The target is a lipocalin-like domain-containing protein from Flavobacteriales.

Target sequence: MKISATKIKTLQVLLLLTCSLLSLSCDNNQKRTEIKQELLTGSWKDTSPSALHFTLFNDGTARSDNMKTLLYKNWSVKGNQITFTVESIGNGTSSTDKITYIVEKLTDKEMVLRSGESIYKYKKK

Starting minibinder: MSRFEELLEKAKLPDSKPDIVTKEEFDRIVEEAESLGYLVEPIPVPDDDKDAPLYKLFVMKDGEPLDIIWIRVRVNN

Co-folded model of the target and the binder:
């Protein structure tokens, strides 16, 4: 498998979209499903290649389950969107970022998050 | 030890600083990492340095996340 310049460009566009919050207010699909917070709480296994597993608590805090240098700290829900607060650590440096995803699917066993063209799939542990 | 593996070890040091590389060097580092069995995902970090944008390289191996390497990639106009 190869990470190419095309993938780098895709990630750059994705980050700009996640940092540009206001254009995500158009909710054409919101009449189908409201997000139930009880479905979100619990431990999630990331089935994407990044394999970033996390646990969401009902008080809005979060925990990373399998990495010490990329730490999910908080989560919140508004409409059909979930926003994570994430801390990244490396080279003696840290950053804190807020990342917002559209929740495309949420059941008691599965969650699918979208950011632009990227899809992230999780299974509840 | 390869250039990628040196960067990975350096990233763990608390007083290290991001390397500054050309786009060509960056592409070779990513290709080298993949040939060694790593998966690397570059994530841009907004900052004020337009000449050498900052990235977080999210590093995985054997289906598990491993570490983050902070690196700057020079813009070659």

All structures and binding outcomes here were computed, not measured.

## Step 1: P65L

With P65L made in the binder's third strand, predicted recognition of the target deteriorated sharply. Proline had nestled against target residues A51, L52, N66 and M67, whereas the leucine variant could not be placed reliably. That patch may suit a compact ring, or the strand may need proline's backbone constraint. The starting design remained the current lead.

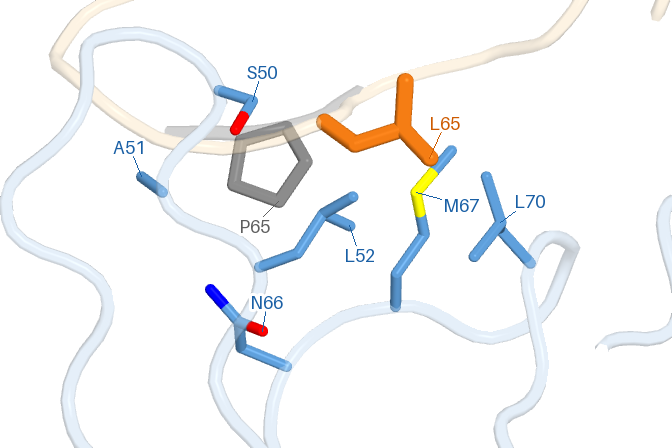
P65L laid onto the earlier pose, with the old side chain gray, the new one orange and target residues, including A51, L52, N66 and M67, blue. Throughout, dashed lines are the polar contacts of just the one model drawn; the description keeps to bonds found in a majority of the models.

## Step 2: S16F

When S16F was applied to the binder, predicted binding went down steeply. This loop serine had hydrogen-bonded to the target's N91, and the variant had no dependable binding pose. A bulky phenyl ring cannot replace that bond, which may explain the loss. Serine stayed.

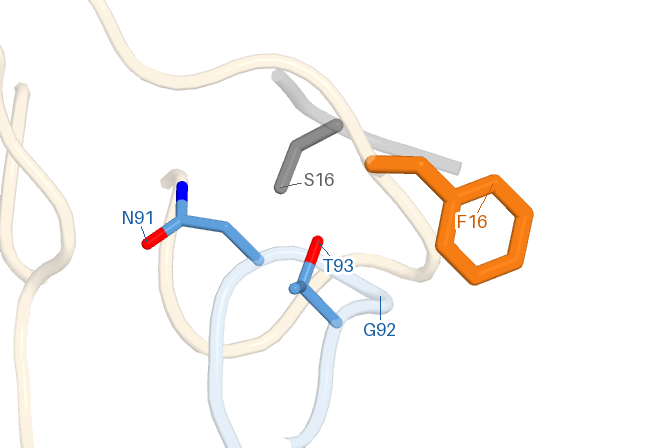
S16F laid onto the earlier pose, beside target N91, G92 and T93.

## Step 3: S16T

It seemed that S16T also left predicted affinity far lower, and it was dropped. Threonine retains a hydroxyl that could reach target N91, yet no convincing complex emerged. Both changes here suggest that serine's small size mattered as well as its polarity.

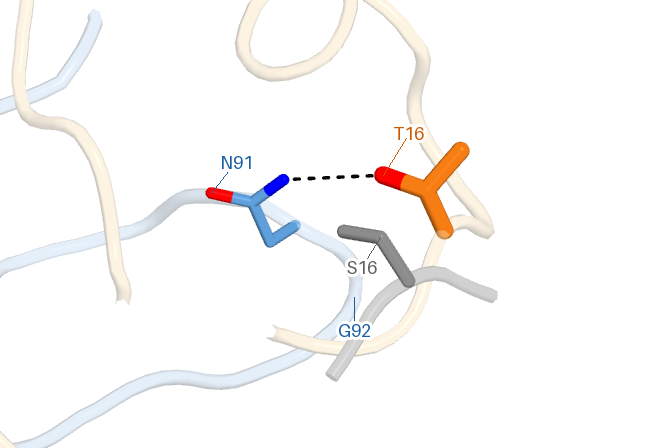
S16T near target N91 and G92.

## Step 4: I43L

Once I43L was made in the first strand, modelled recognition deteriorated badly. Isoleucine had only grazed the target's L15, so contacts did not explain why the variant lacked a reliable pose. Isoleucine's stronger preference for strands may have mattered, and it was retained.

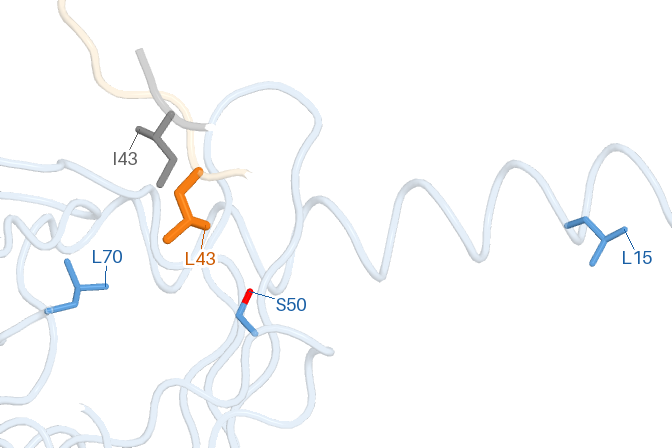
I43L with target L15, S50 and L70.

## Step 5: W70Y

With W70Y applied to the third strand, predicted binding went up. Tryptophan had lain across target S88, G90, N91, T93, S94 and S95. Tyrosine covered much the same stretch and kept the backbone hydrogen bond to N91, while adding hydrogen bonds to the backbone of S88 and to both backbone and side chain of S95. A ring tipped with a hydroxyl plausibly suits these small, polar residues, which leave their backbone accessible.

Nearby, binder I68 traded target L70 and S88 for T69 and I89. This variant became the current lead.

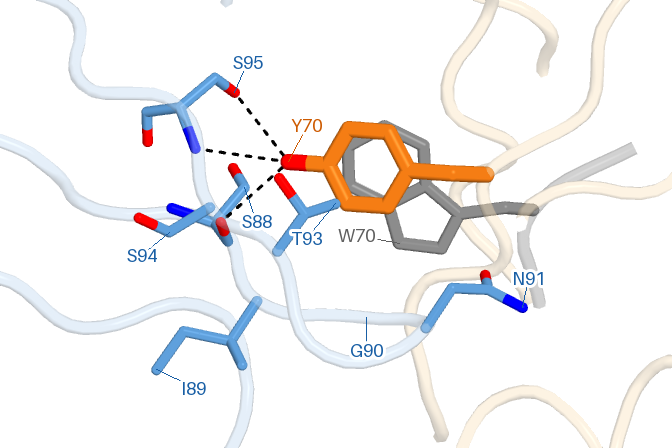
W70Y against target S88, I89, G90, N91, T93, S94 and S95.

## Step 6: F58Y

F58Y, in the second strand, appeared to leave predicted affinity lower. Phenylalanine had sat among the target's hydrophobic V13, L52, M67 and L70. Tyrosine lost V13 and gained a hydrogen bond to the backbone of target S50. That bond perhaps failed to repay the cost of stripping water from a hydroxyl in such greasy surroundings. The current lead kept F58.

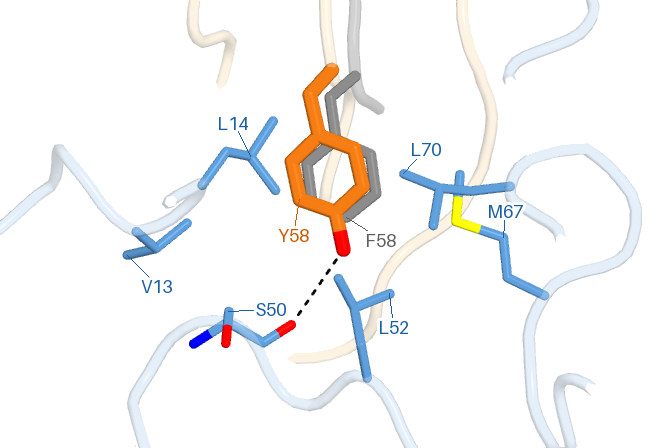
F58Y among target V13, S50, L52, M67 and L70.

## Step 7: I68F

When I68F was made in the third strand, predicted recognition improved. Isoleucine had touched target M67, T69 and I89. Phenylalanine kept M67 and T69 and reached L70 and S88 in place of I89, while binder F58 let go of L70. The broader ring probably spanned this partly hydrophobic surface better. I68F joined W70Y in the current lead.

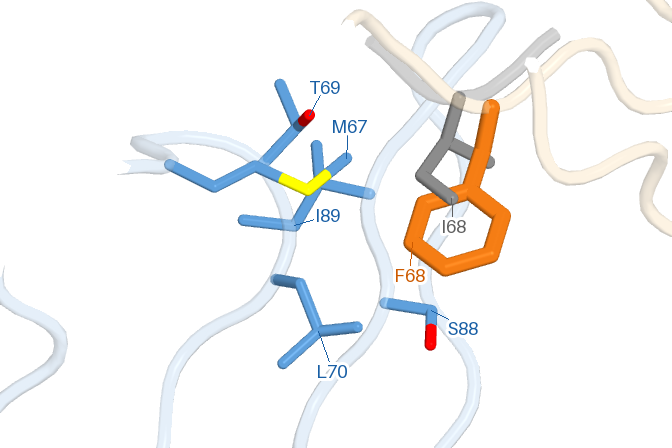
I68F with target M67, T69, L70, S88 and I89.

## Step 8: K17H/E41V/F68T/Y70S

Applying K17H/E41V/F68T/Y70S sent predicted binding far down, with no trustworthy pose. In the current lead, K17 had brushed target N91, E41 had rested on target L14, and F68 and Y70 had covered the target around M67 and S88. Replacing both rings with small polar side chains is a likely cause, but no single change could be blamed. None was kept.

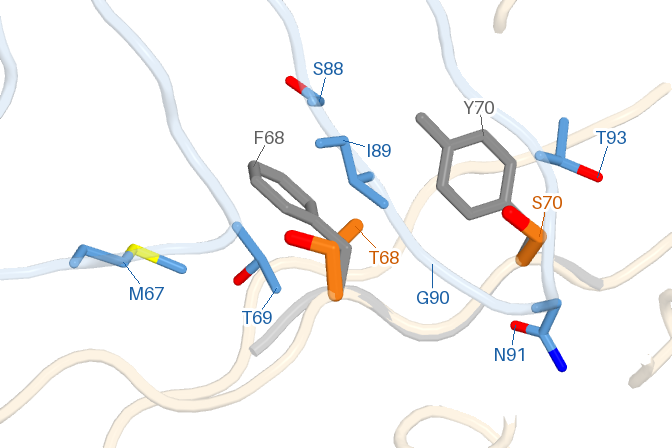
Y70S and F68T laid onto the earlier pose, near target M67, T69, S88 and N91.

## Step 9: E41K/F58Y/M60L/Y70F

It seemed that E41K/F58Y/M60L/Y70F left modelled affinity much lower, and the set was discarded. Binder E41 had touched target L14, F58 had met target M67, and M60 had skimmed target P49 and S50. The variant's placement was too uncertain to read new contacts. Y70F removed a hydrogen-bonding hydroxyl and F58Y had already been unfavorable alone, though the charge reversal or the branched leucine could also have contributed.

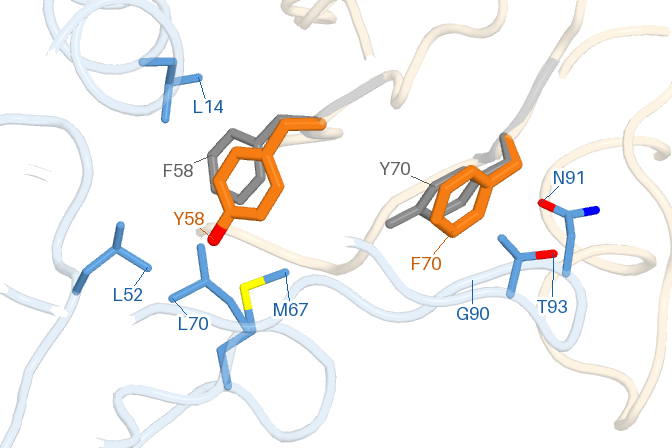
Y70F and F58Y laid onto the earlier pose, near target L52, M67, L70 and N91.

## Step 10: L39E

With L39E made in the first strand, predicted recognition continued essentially unaltered. Leucine had leaned on target T10, while glutamate found no lasting partner, suggesting that this contact contributed little. The current lead stood.

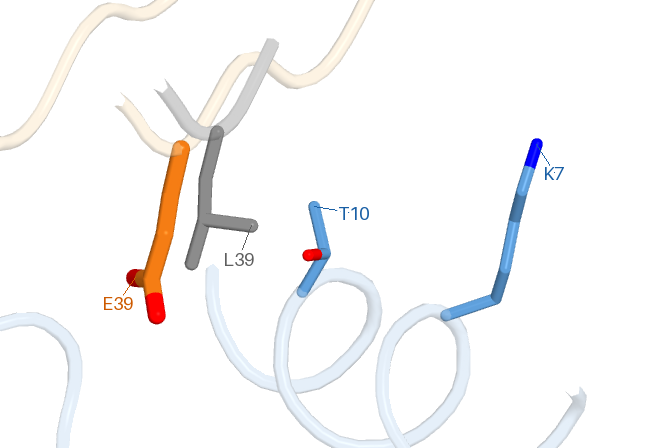
L39E near target K7 and T10.

## Step 11: V30I

When V30I was applied to the second helix, predicted binding stayed about flat. Neither residue made sustained contact with the target, and the slightly larger side chain was apparently tolerated. The current lead was unchanged.

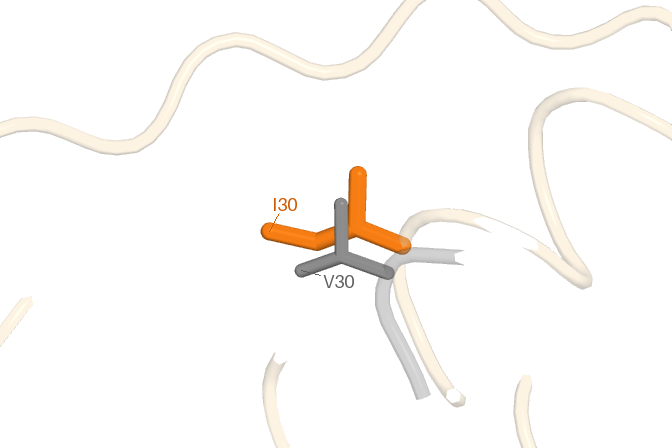
V30I, with no target residue close enough to draw.

## Step 12: L13N/K17R/V30I/L39E

Together, L13N/K17R/V30I/L39E appeared to leave predicted affinity higher. Like their predecessors, binder loop residues N13 and R17 only brushed target N91, with N13 also near target G92. Binder I30 stayed off the interface, and E39 again gave up target T10.

These contacts did not explain the gain. Since V30I and L39E had each been neutral alone, the loop changes or the combination may have been responsible. All four were carried into the current lead.

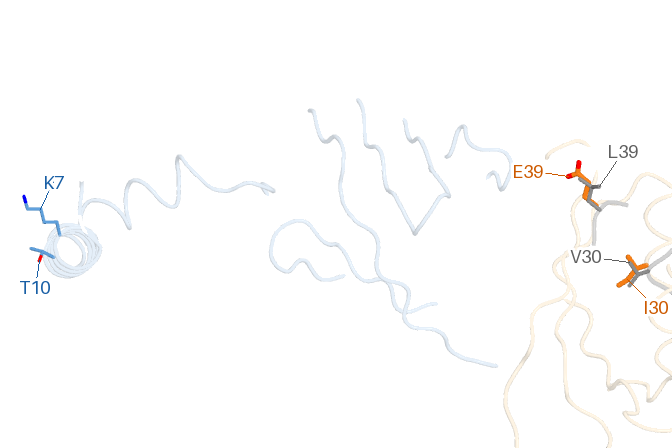
L39E and V30I, shown with target K7 and T10.

## Step 13: V45I

Once V45I was made in a binder loop, predicted recognition deteriorated markedly. Both side chains merely skimmed target S95. Elsewhere, binder Y70 lost its packing against target S88, and binder F68 picked up target L17. The extra bulk may have nudged the interface, though these shifts hardly explained so large a drop. Valine stayed.

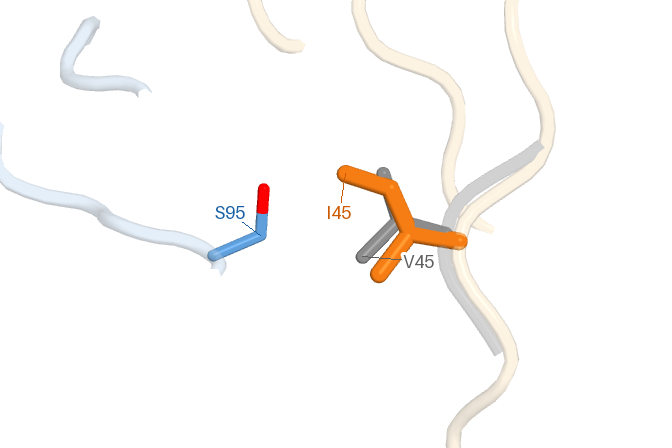
V45I near target S95, with the old binder laid onto the new pose.

## Step 14: K56R

With K56R applied to the second strand, predicted binding fell steeply. Lysine had hydrogen-bonded to target S88 and S95 and formed a salt bridge with D97. Arginine preserved the charge but yielded no credible pose, perhaps because its broad, flat tip could not fit where lysine's compact amine had. Lysine was kept.

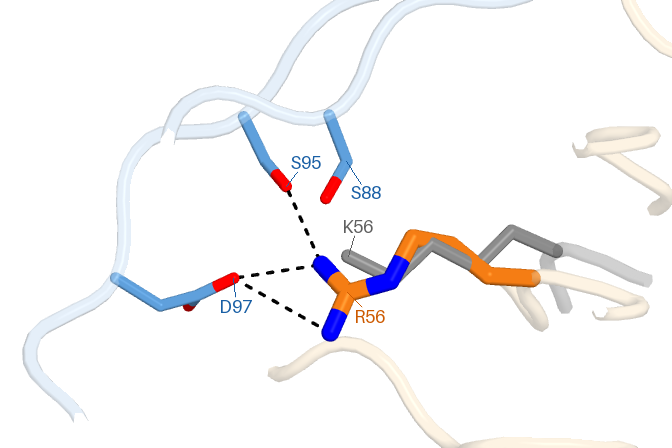
K56R with target S88, S95 and D97.

## Step 15: P14V

P14V seemed to leave computed affinity far lower, and it was set aside. Either loop residue made only glancing contact with target G92, but binder P18 lost its packing against target N91, as did Y70 against target S88. Proline's role was probably to hold the loop in shape.

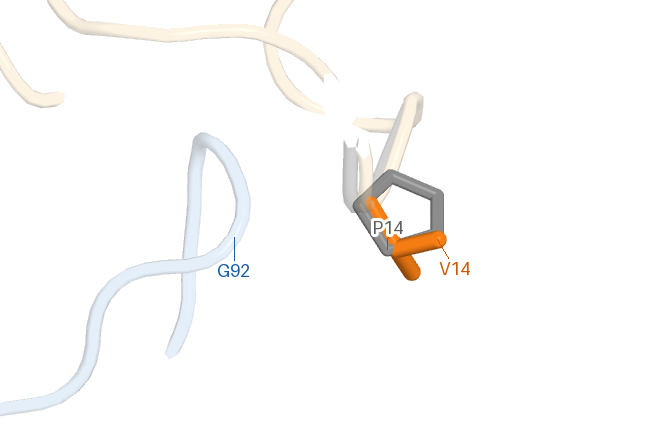
P14V near target G92, with the old binder laid onto the new pose.

## Step 16: P18V

When P18V was made in the same loop, modelled recognition deteriorated severely. Proline had pressed against target N91, whereas valine scarcely reached N91 and T93. N91 also lost its hydrogen bond from binder S16 and its packing with binder Y70, suggesting that the rigid proline organized its neighbors. The current lead kept it.

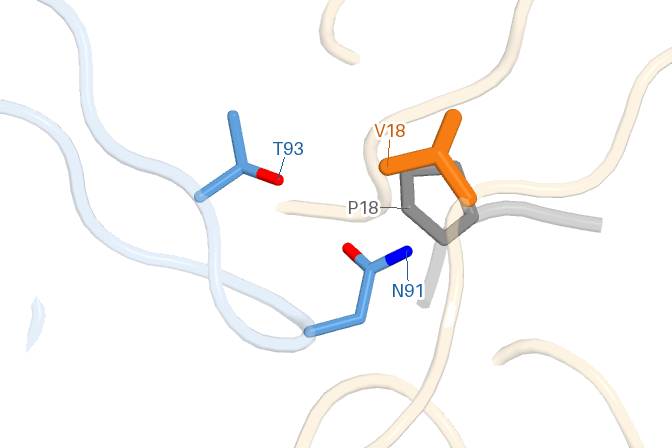
P18V beside target N91 and T93.

## Step 17: I69Y

Applying I69Y to the third strand drove predicted binding far down. Isoleucine had hardly touched target N91. Tyrosine settled against it, but N91 lost the hydrogen bond from binder S16 and packing from P18 and Y70. The large ring may have displaced those partners, and new contacts with target L17 and T18 evidently did not compensate. The change was dropped.

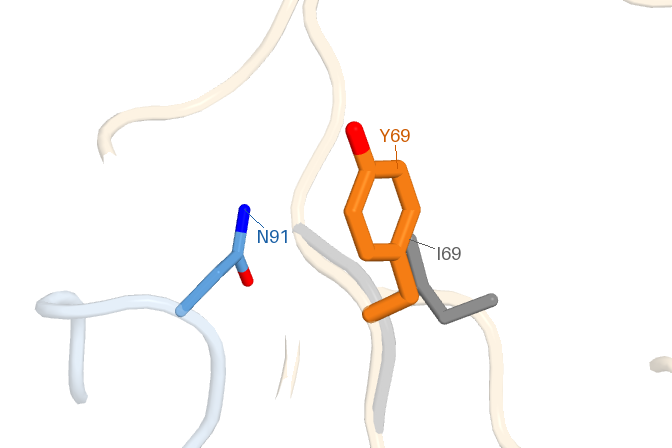
I69Y beside target N91, with the old binder laid onto the new pose.

## What this target wants

The best design came from step 12 and carried L13N/K17R/V30I/L39E/I68F/W70Y. Its predicted binding was far better than the starting design's, and its interface was modelled with confidence.

Final sequence: MSRFEELLEKAKNPDSRPDIVTKEEFDRIIEEAESLGYEVEPIPVPDDDKDAPLYKLFVMKDGEPLDFIYIRVRVNN

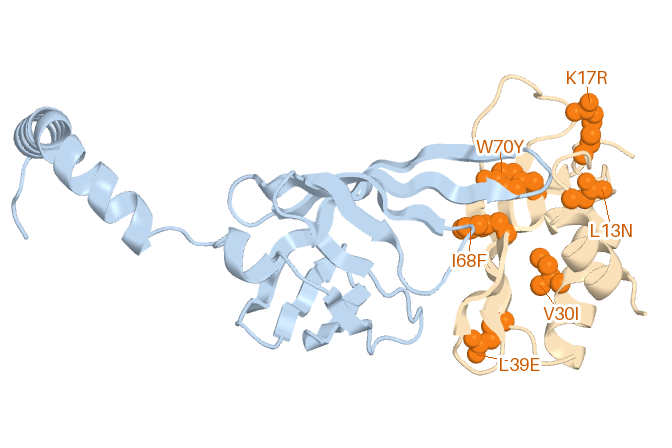
The final complex, with the target pale blue, the binder pale orange and side chains that differ from the start as orange spheres.

The predictions favored precise polar contacts along the target's S88–D97 stretch. Tyrosine at binder position 70 supplied both a flat ring and hydrogen bonds, while lysine at 56 linked target S88, S95 and D97. Target N91 was held by the binder's A11 backbone, a small serine at 16 and proline at 18, with P14 probably shaping the loop.

Around target L52, M67 and L70, the predictions favored nonpolar rings on the binder: phenylalanine at 58 and 68, and proline at 65. At the edges of that patch, binder M60 rested on target S50 and binder D67 hydrogen-bonded to target T69.

They argued against adding a hydroxyl at binder position 58, replacing the prolines at 14, 18 or 65, or crowding target N91 with large rings from 16 or 69. Positions 30 and 39 tolerated the changes tried, but even the conservative S16T, I43L, V45I and K56R were predicted to weaken binding greatly.